# Shaping a nanobody against Mb0899c

A glutamate on a strand of Mb0899c, an uncharacterized protein from Mycobacterium bovis, takes hydrogen bonds from three residues of our starting nanobody. Around it lie greasy side chains, polar groups and several arginines. What suits such a mixed surface?

Target sequence: WLLVRGHGPQQPEISAYSHGHLTRVGPYLYCNVVDLDDCQTPQAQGELPVSERYPVQLSVPEVISRAPWRLLQVYQDPANTTSTLFRPDTRLAVTIPTVDPQRGRLTGIVVQLLTLVVDHSGELRDVPHAEWSVRLIF

Starting nanobody: ELQLVESGGGLVQAGGSLTVSCAASGFADDEYYNHWSRQAPGKERELVATISKGYQPPYADTVKGRFTISRDNAKNTLYLQMNSLKPEDTAMYYCARSLSSAFPDGYWGQGTQVTVSG

The predicted pose of the binder on its target:
């Protein structure tokens, strides 16, 4: 029960912090869970100044952490992108180094909020219905 | 192990049509965003179209209404149908796959050349 400056439903934001720099971003992509063709692109990617010396502190609000969500860590070679799935109520915050010894510099962070769909073969699959994105600037 | 192979390029007269294809091997997960990009000589690579299970970002303004992206999941093959081709569509066409629409650079194929004369 906090005062909200905006009016009406407001889409959730994530926060990314590194060494005195903070960015809060709303979703880059937000789709209706019952109609994944009904999507909005409310905001551009966020940007966060970083250095190799300090990690990123990423936090997500409860509306994200209460559902299955996925963290993508995008590196300078995007083929090295890593994906970590978090089950509901297991993680609110993640510390992410900006350099990986094998993958190089972290260039982006994506948070995906997942929903289940049935594919054409009848199998359940997790697909993103909302995404938040932050580009890291060295 | 993961491979994307484009095919179907060639020489076409202006006003004609062409379909390019991208066959994927080693990709079993259809949660990827599938992209077509193109690069003309001396120009930067341009994202043309993206398709995924859910959200489909807009086509590039330069091809909107003329190009259609589609996917055959059974064949694990991505298509780009190009109609009303113009000389400025001449480029090397690449397919790519990524896990996020915000970072469309991921696995890339070697490309297929499309040349539009006239």
């Amino acid at each position: 029960w906090l005062l909200v400056r905006g009016h009406g439903p407001q889409q959730p934001e994530i926060s990314a912090y590194s060494h005195g720099h903070l960015t809060r971003v709303g979703p880059y992509l937000y789709c209706n869970v019952v109609d994944l063709d009904d999507c909005q692109t409310p905001q551009a990617q966020g940007e966060l100044p970083v250095s190799e010396r300090y990690p990123v502190q990423l936090s997500v609000p409860e509306v994200i952490s209460r559902a299955p969500w996925r963290l993508l860590q995008v590196y300078q070679d995007p083929a090295n992108t890593t994906s970590t799935l978090f089950r509901p109520d297991t993680r609110l915050a993640v510390t992410i180094p900006t350099v990986d010894p094998q993958r190089g510099r972290l260039t982006g962070i994506v948070v995906q909020l997942l929903t289940l769909v049935v594919d054409h073969s009848g199998e359940l699959r997790d697909v993103p219905h909302a995404e938040w994105s932050v580009r890291l600037i060295f | 192990e993961l491979q994307l192979v484009e095919s179907g390029g060639g020489l076409v007269q202006a006003g004609g049509s062409l379909t390019v294809s991208c066959a994927a091997s080693g990709f079993a997960d259809d949660e990827y965003y599938n992209h077509w990009s193109r690069q003309a000589p001396g120009k930067e690579r341009e994202l043309v179209a993206t398709i995924s299970k859910g959200y489909q970002p807009p086509y590039a303004d330069t091809v909107k209404g003329r190009f259609t992206i589609s996917r055959d999941n059974a064949k694990n093959t991505l298509y780009l149908q190009m109609n009303s081709l113009k000389p400025e569509d001449t480029a090397m066409y690449y397919c790519a796959r990524s896990l996020s629409s915000a970072f469309p650079d991921g696995y890339w194929g070697q490309g297929t050349q499309v040349t539009v004369s006239g």

All structures here are computed, so every effect on binding is a prediction, not a measurement. Numbering runs sequentially along each chain, without an antibody scheme, and residues belong to the nanobody unless marked as the target's.

That glutamate is target Glu131, and its partners are Tyr33 in the CDR1 loop and Ser100 and Ser101 in CDR3. Each design is compared with the baseline, the best sequence so far.

## Ser30, Val54, Gly55 and Ala106

Problem: How does target engagement respond to serine in place of Asp30, valine in place of Gly54, glycine in place of Tyr55 and alanine in place of Gly106?

Solution: Predicted engagement hardly changes, and the baseline stays. Asp30's salt bridge to target Arg125 goes, as does Tyr55's packing in CDR2. Val54 now meets target Leu36 and Val127, and Ala106 meets target Pro78, which may compensate.

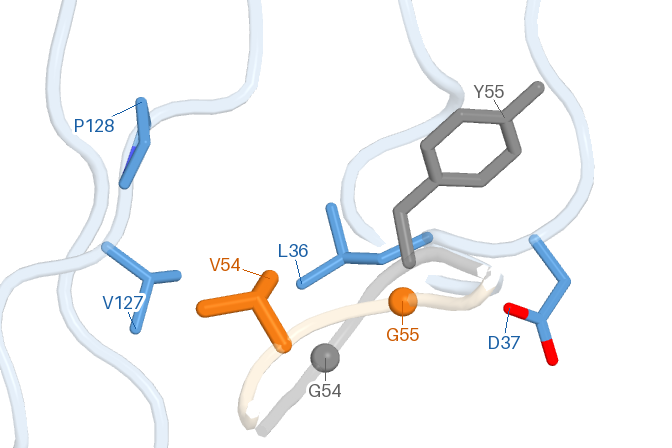
Gly55 and Val54 near target Leu36 and Val127, with old side chains gray, new ones orange and target residues blue. The close-ups each come from a single predicted structure, whose polar contacts are dashed; the text goes by what most predictions agree on, which may be fewer bonds.

## Ala100, Val101, Ser102 and Ile104

Problem: Do alanine in place of Ser100, valine in place of Ser101, serine in place of Ala102 and isoleucine in place of Pro104 weaken binding?

Solution: No, they strengthen predicted binding, and all four enter the baseline. Positions 100 and 101 give up side-chain hydrogen bonds to target Glu131, but Val101 bonds to it through the backbone and rests against target Tyr28. Ser102's hydroxyl, which alanine lacked, reaches target Glu131 and Ser133. Ile104 finds no lasting partner. The gain belongs to the set.

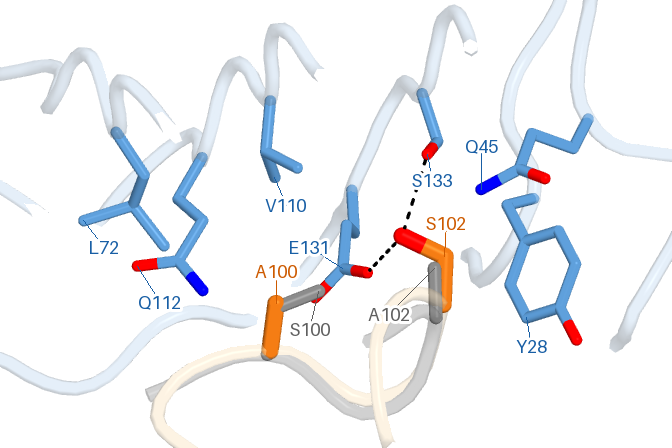
Ser102 and Ala100 with target Tyr28, Val110, Glu131 and Ser133.

## Thr56, Ala57, Arg58 and Gly103

Problem: Threonine in place of Gln56, alanine in place of Pro57, arginine in place of Pro58 and glycine in place of Phe103 would impair recognition. True?

Solution: Not true; modelled recognition stays steady, as does the baseline. Phe103's broad contact around target Gly108 and Val110 disappears, along with both prolines' packing. The nanobody shifts, and new contacts, including Arg58's with target Leu36, may offset the losses.

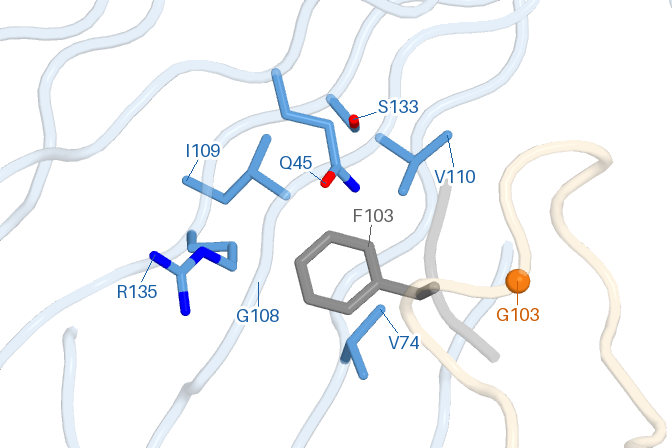
Glycine in place of Phe103 near target Val74, Gly108 and Val110.

## Thr56, Ser100 and Ala103

Problem: What happens to engagement with threonine in place of Gln56, serine in place of Ala100 and alanine in place of Phe103?

Solution: Stronger engagement is predicted, and all three carry forward. Neither Thr56 nor Ala103 holds a contact, and Ser100 lies against target Val110 as alanine did. Val101 adds packing against target Glu131, but the contacts do not really explain the gain.

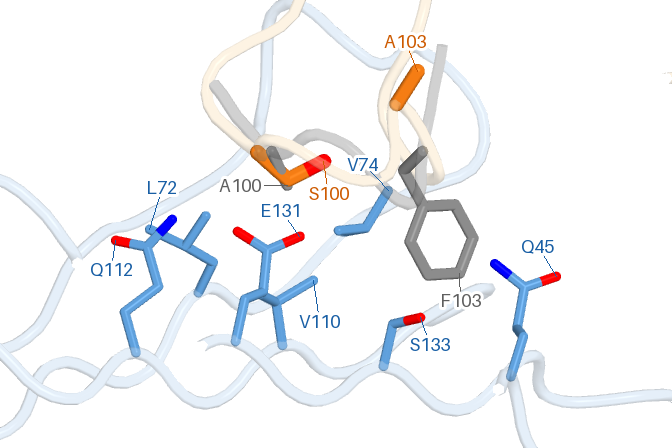
Ala103 and Ser100 with target Val74, Val110 and Glu131.

## Leu33, Leu100, Leu102 and Phe104

Problem: Does leucine in place of Tyr33, Ser100 and Ser102, with phenylalanine in place of Ile104, weaken binding?

Solution: Yes, predicted binding falls sharply, and the baseline stands. No reliable bound arrangement emerges. Leucine cannot reproduce Ser102's side-chain bond to target Glu131. Extra bulk may also crowd target Val110, beside Ser100, or target Ser133 and Arg135, beside Ile104.

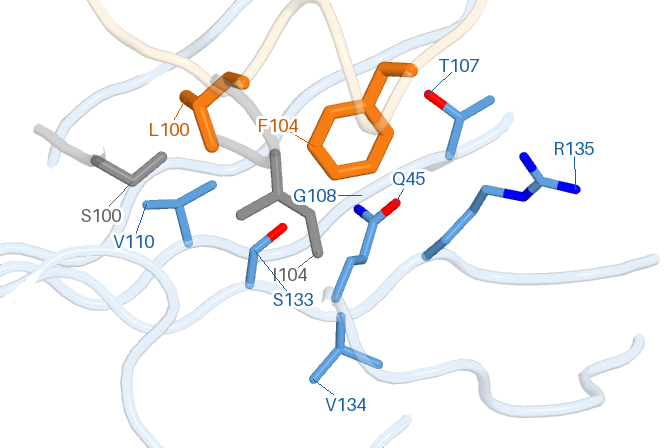
Phe104 and Leu100 with target Val110, Ser133 and Arg135, the old binder overlaid on the new pose.

## Phe55, Phe100, Glu101 and Met102

Problem: Phenylalanine in place of Tyr55 and Ser100, glutamate in place of Val101 and methionine in place of Ser102 would impair recognition. True?

Solution: True, modelled recognition is severely impaired, and nothing is kept. The nanobody cannot be placed with confidence. Val101 lay against target Glu131, so a glutamate there plausibly brings repulsion, while two small polar serines again become bulky and greasy.

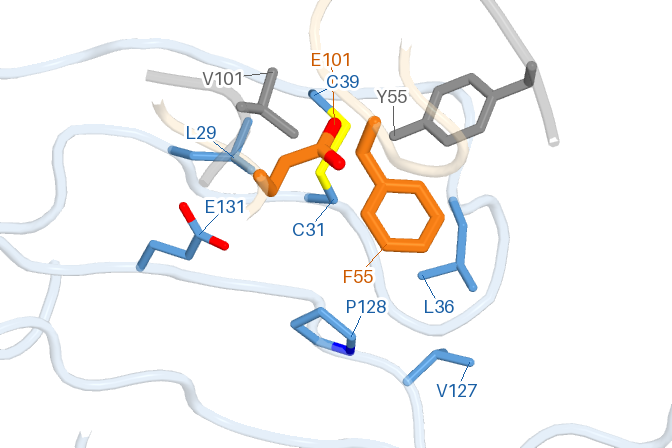
Phe55 and Glu101 with target Leu29, Leu36 and Glu131, the old binder overlaid on the new pose.

## Tyr31, Asn102 and Tyr105

Problem: What follows for engagement from tyrosine in place of Glu31 and Asp105, and asparagine in place of Ser102?

Solution: Engagement is expected to strengthen, making this the baseline. Asp105 touched only target Val74. In a shifted pose, Tyr105 covers target Val74, Gly108 and Val110, a nonpolar patch suited to a ring, and hydrogen-bonds to target Gln45. Asn102 trades serine's bonds to target Glu131 for bonds to target Tyr28, Gln45 and Ser133. Tyr31 merely grazes target Pro78.

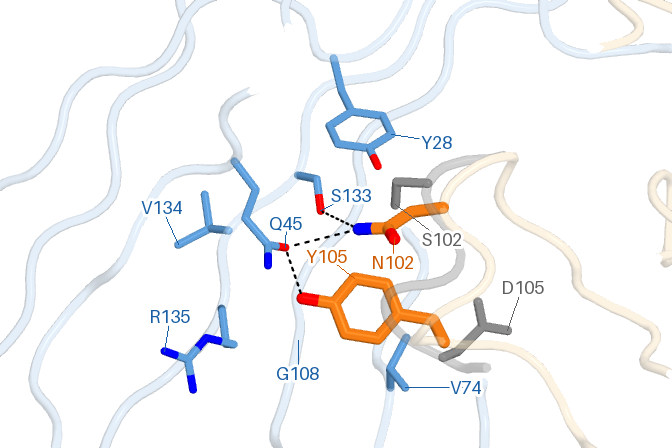
Tyr105 and Asn102 with target Tyr28, Gln45, Val74 and Ser133.

## Glu31, Gln53, Ser102 and Asp105

Problem: Do glutamate in place of Tyr31, glutamine in place of Lys53, serine in place of Asn102 and aspartate in place of Tyr105 weaken binding?

Solution: Yes, computed binding weakens, so the baseline remains. The pose moves and Ser102 regains target Glu131, but Asp105 reaches only target Val74. Gln53 just brushes target Asp119 and Arg125, where lysine packed.

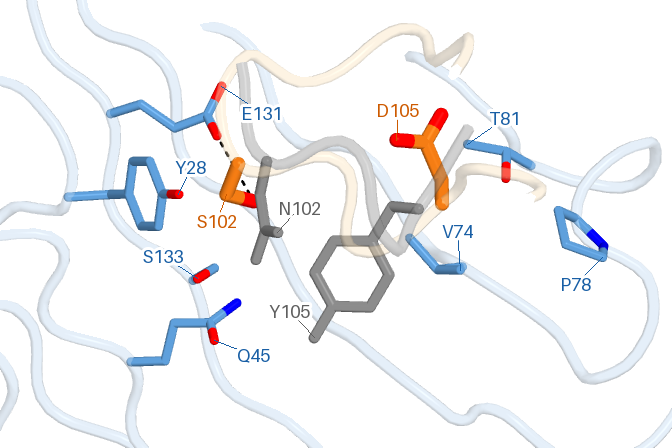
Asp105 and Ser102 with target Tyr28, Val74 and Glu131.

## Glu31, Gln53 and Ser102

Problem: Glutamate in place of Tyr31, glutamine in place of Lys53 and serine in place of Asn102 would impair recognition. True?

Solution: Not true; predicted recognition holds, and the baseline is unchanged. Asn102's hydrogen bonds go, while Glu31 forms a salt bridge with target Arg70 and Gln53 bonds to target Arg125. This design differs from the previous one only in keeping Tyr105, which isolates tyrosine's advantage over aspartate there, probably from covering the nonpolar patch.

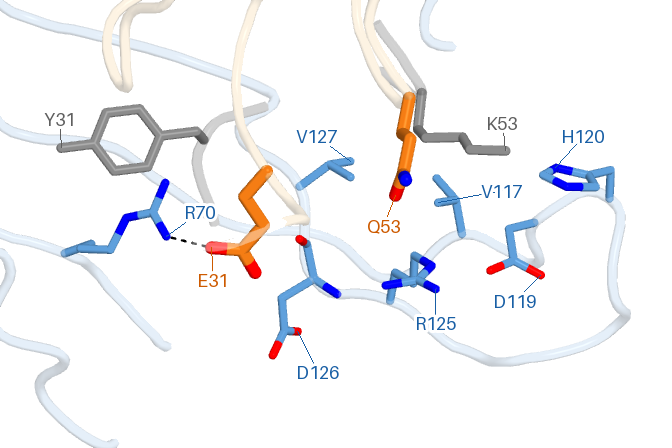
Gln53 and Glu31 with target Arg70, Arg125 and Asp126.

## Met53, Gly55 and Ser102

Problem: How does engagement fare with methionine in place of Lys53, glycine in place of Tyr55 and serine in place of Asn102?

Solution: No real change is predicted, and none is adopted. Tyr55's packing against target Leu29, Cys31, Cys39 and Thr41 gives way to a backbone bond with target Asp37. Met53 lies along target Arg125 and Val127. Ser102 bonds to target Gln45 while Tyr105 stops doing so, suggesting that the tyrosine's bond is dispensable.

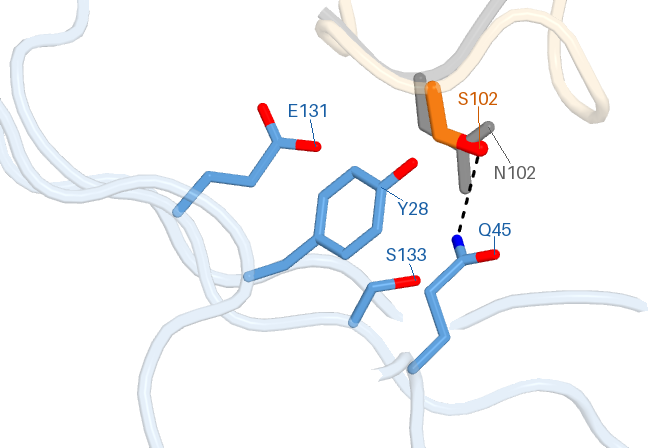
Serine in place of Asn102 near target Tyr28, Gln45 and Ser133.

## Thr28, Asp31, Met53 and Val54

Problem: Do threonine in place of Ala28, aspartate in place of Tyr31, methionine in place of Lys53 and valine in place of Gly54 weaken binding?

Solution: Probably, though the prediction is uncertain; the baseline stays. Thr28 remains out of contact, Asp31 pairs with target Arg125, and Val54 meets target Val117, Asp119 and Val127. These gains may not repay the loss of Lys53's packing and of contacts elsewhere with target Leu29, Ala79 and Pro128.

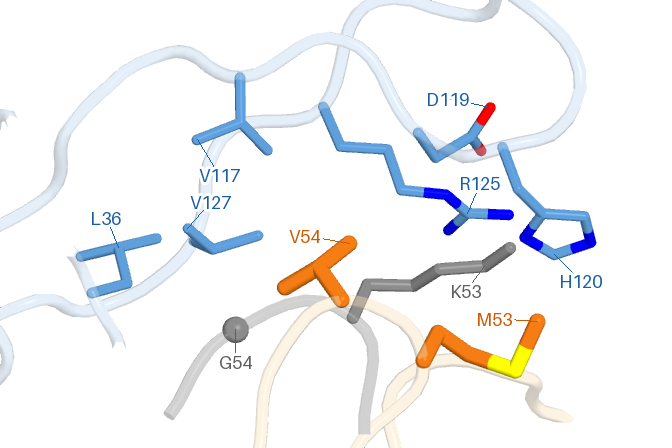
Val54 and Met53 with target Val117, Asp119, His120 and Val127.

## Val54, Gly55 and Ser102

Problem: Valine in place of Gly54, glycine in place of Tyr55 and serine in place of Asn102 would impair recognition. True?

Solution: Not true; computed recognition is about level, leaving the baseline in place. Tyr55's packing and Asn102's bonds vanish, though Ser102 still touches target Tyr28. Val54 settles against target Leu36, and new backbone bonds from CDR2 to target Asp37 and His120 may make up the difference.

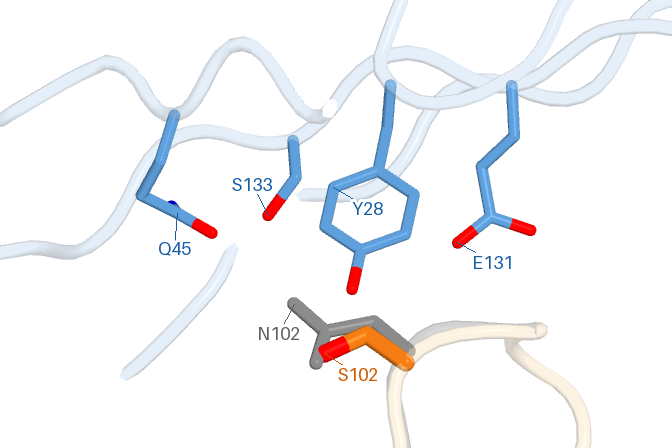
Serine in place of Asn102 beside target Tyr28, Gln45 and Glu131.

## Thr32, Ser102 and Trp105

Problem: What do threonine in place of Tyr32, serine in place of Asn102 and tryptophan in place of Tyr105 mean for engagement?

Solution: Little change is expected, and the baseline is retained. Trp105 covers tyrosine's patch and extends to target Thr107, Ser133 and Arg135. That may balance losing Asn102's bonds and Tyr32's hold on target Arg70, Val127 and Pro128.

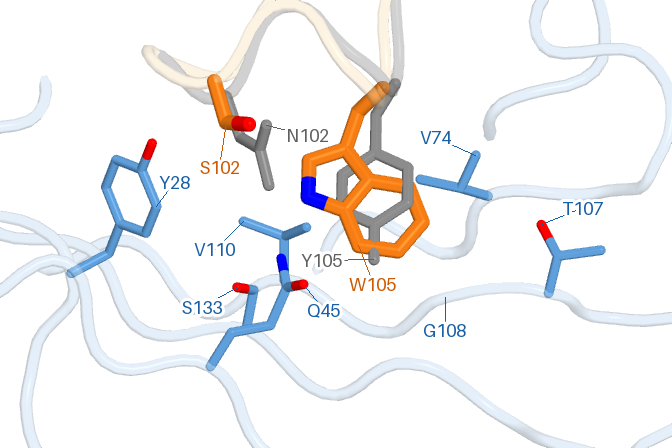
Trp105 and Ser102 with target Tyr28, Val74, Thr107 and Val110.

## Val33, Asn53 and Ser54

Problem: Do valine in place of Tyr33, asparagine in place of Lys53 and serine in place of Gly54 weaken binding?

Solution: Yes, modelled binding is far weaker, and the design is dropped. Tyr33 lay against target Pro128, and Lys53 against target Asp119 and Arg125, but there is no trustworthy new pose to compare. Positions 53 and 54 have accepted other residues, so suspicion falls on losing Tyr33, although no design isolates it.

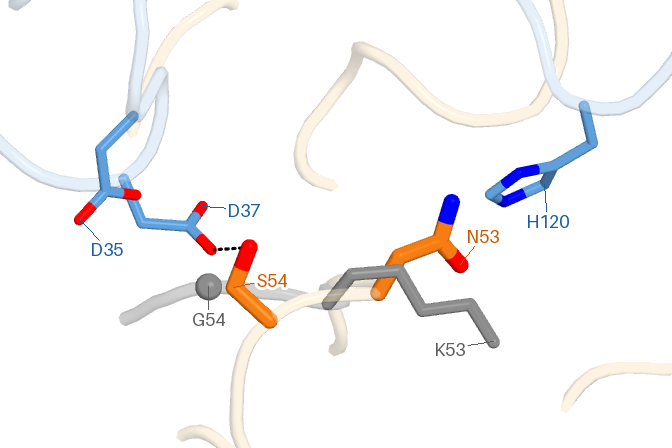
Asn53 and Ser54 with target Asp35, Asp37 and His120, the old binder overlaid on the new pose.

## What this target wants

The best design overall: ELQLVESGGGLVQAGGSLTVSCAASGFADDYYYNHWSRQAPGKERELVATISKGYTPPYADTVKGRFTISRDNAKNTLYLQMNSLKPEDTAMYYCARSLSVNAIYGYWGQGTQVTVSG

It carries Tyr31, Thr56, Val101, Asn102, Ala103, Ile104 and Tyr105, with Ser100 restored. Its predicted binding is far better than the starting nanobody's, and its interface is modelled with moderate confidence.

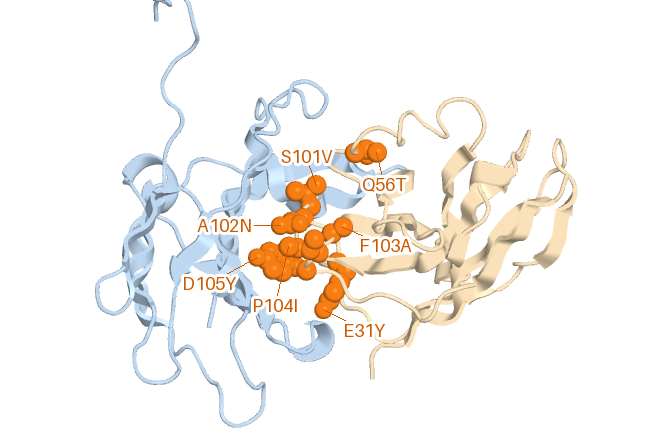
The final complex, with the target pale blue, the binder pale orange and side chains that differ from the start as orange spheres.

The predictions favor an interface centered on CDR3. The clearest preference is an aromatic ring at 105 over target Val74, Gly108 and Val110. They also favor a small residue at 100, valine at 101 with a backbone bond to target Glu131, and a compact polar residue, asparagine or serine, at 102 beside target Tyr28. Position 103 needs no ring.

Tyr32, Lys53 and Tyr55 add contacts that appear exchangeable for others, whereas Tyr33 looks worth keeping. The predictions argue against aspartate at 105 and, on evidence from combined replacements only, against a negative charge at 101 or bulky greasy side chains at 100 and 102.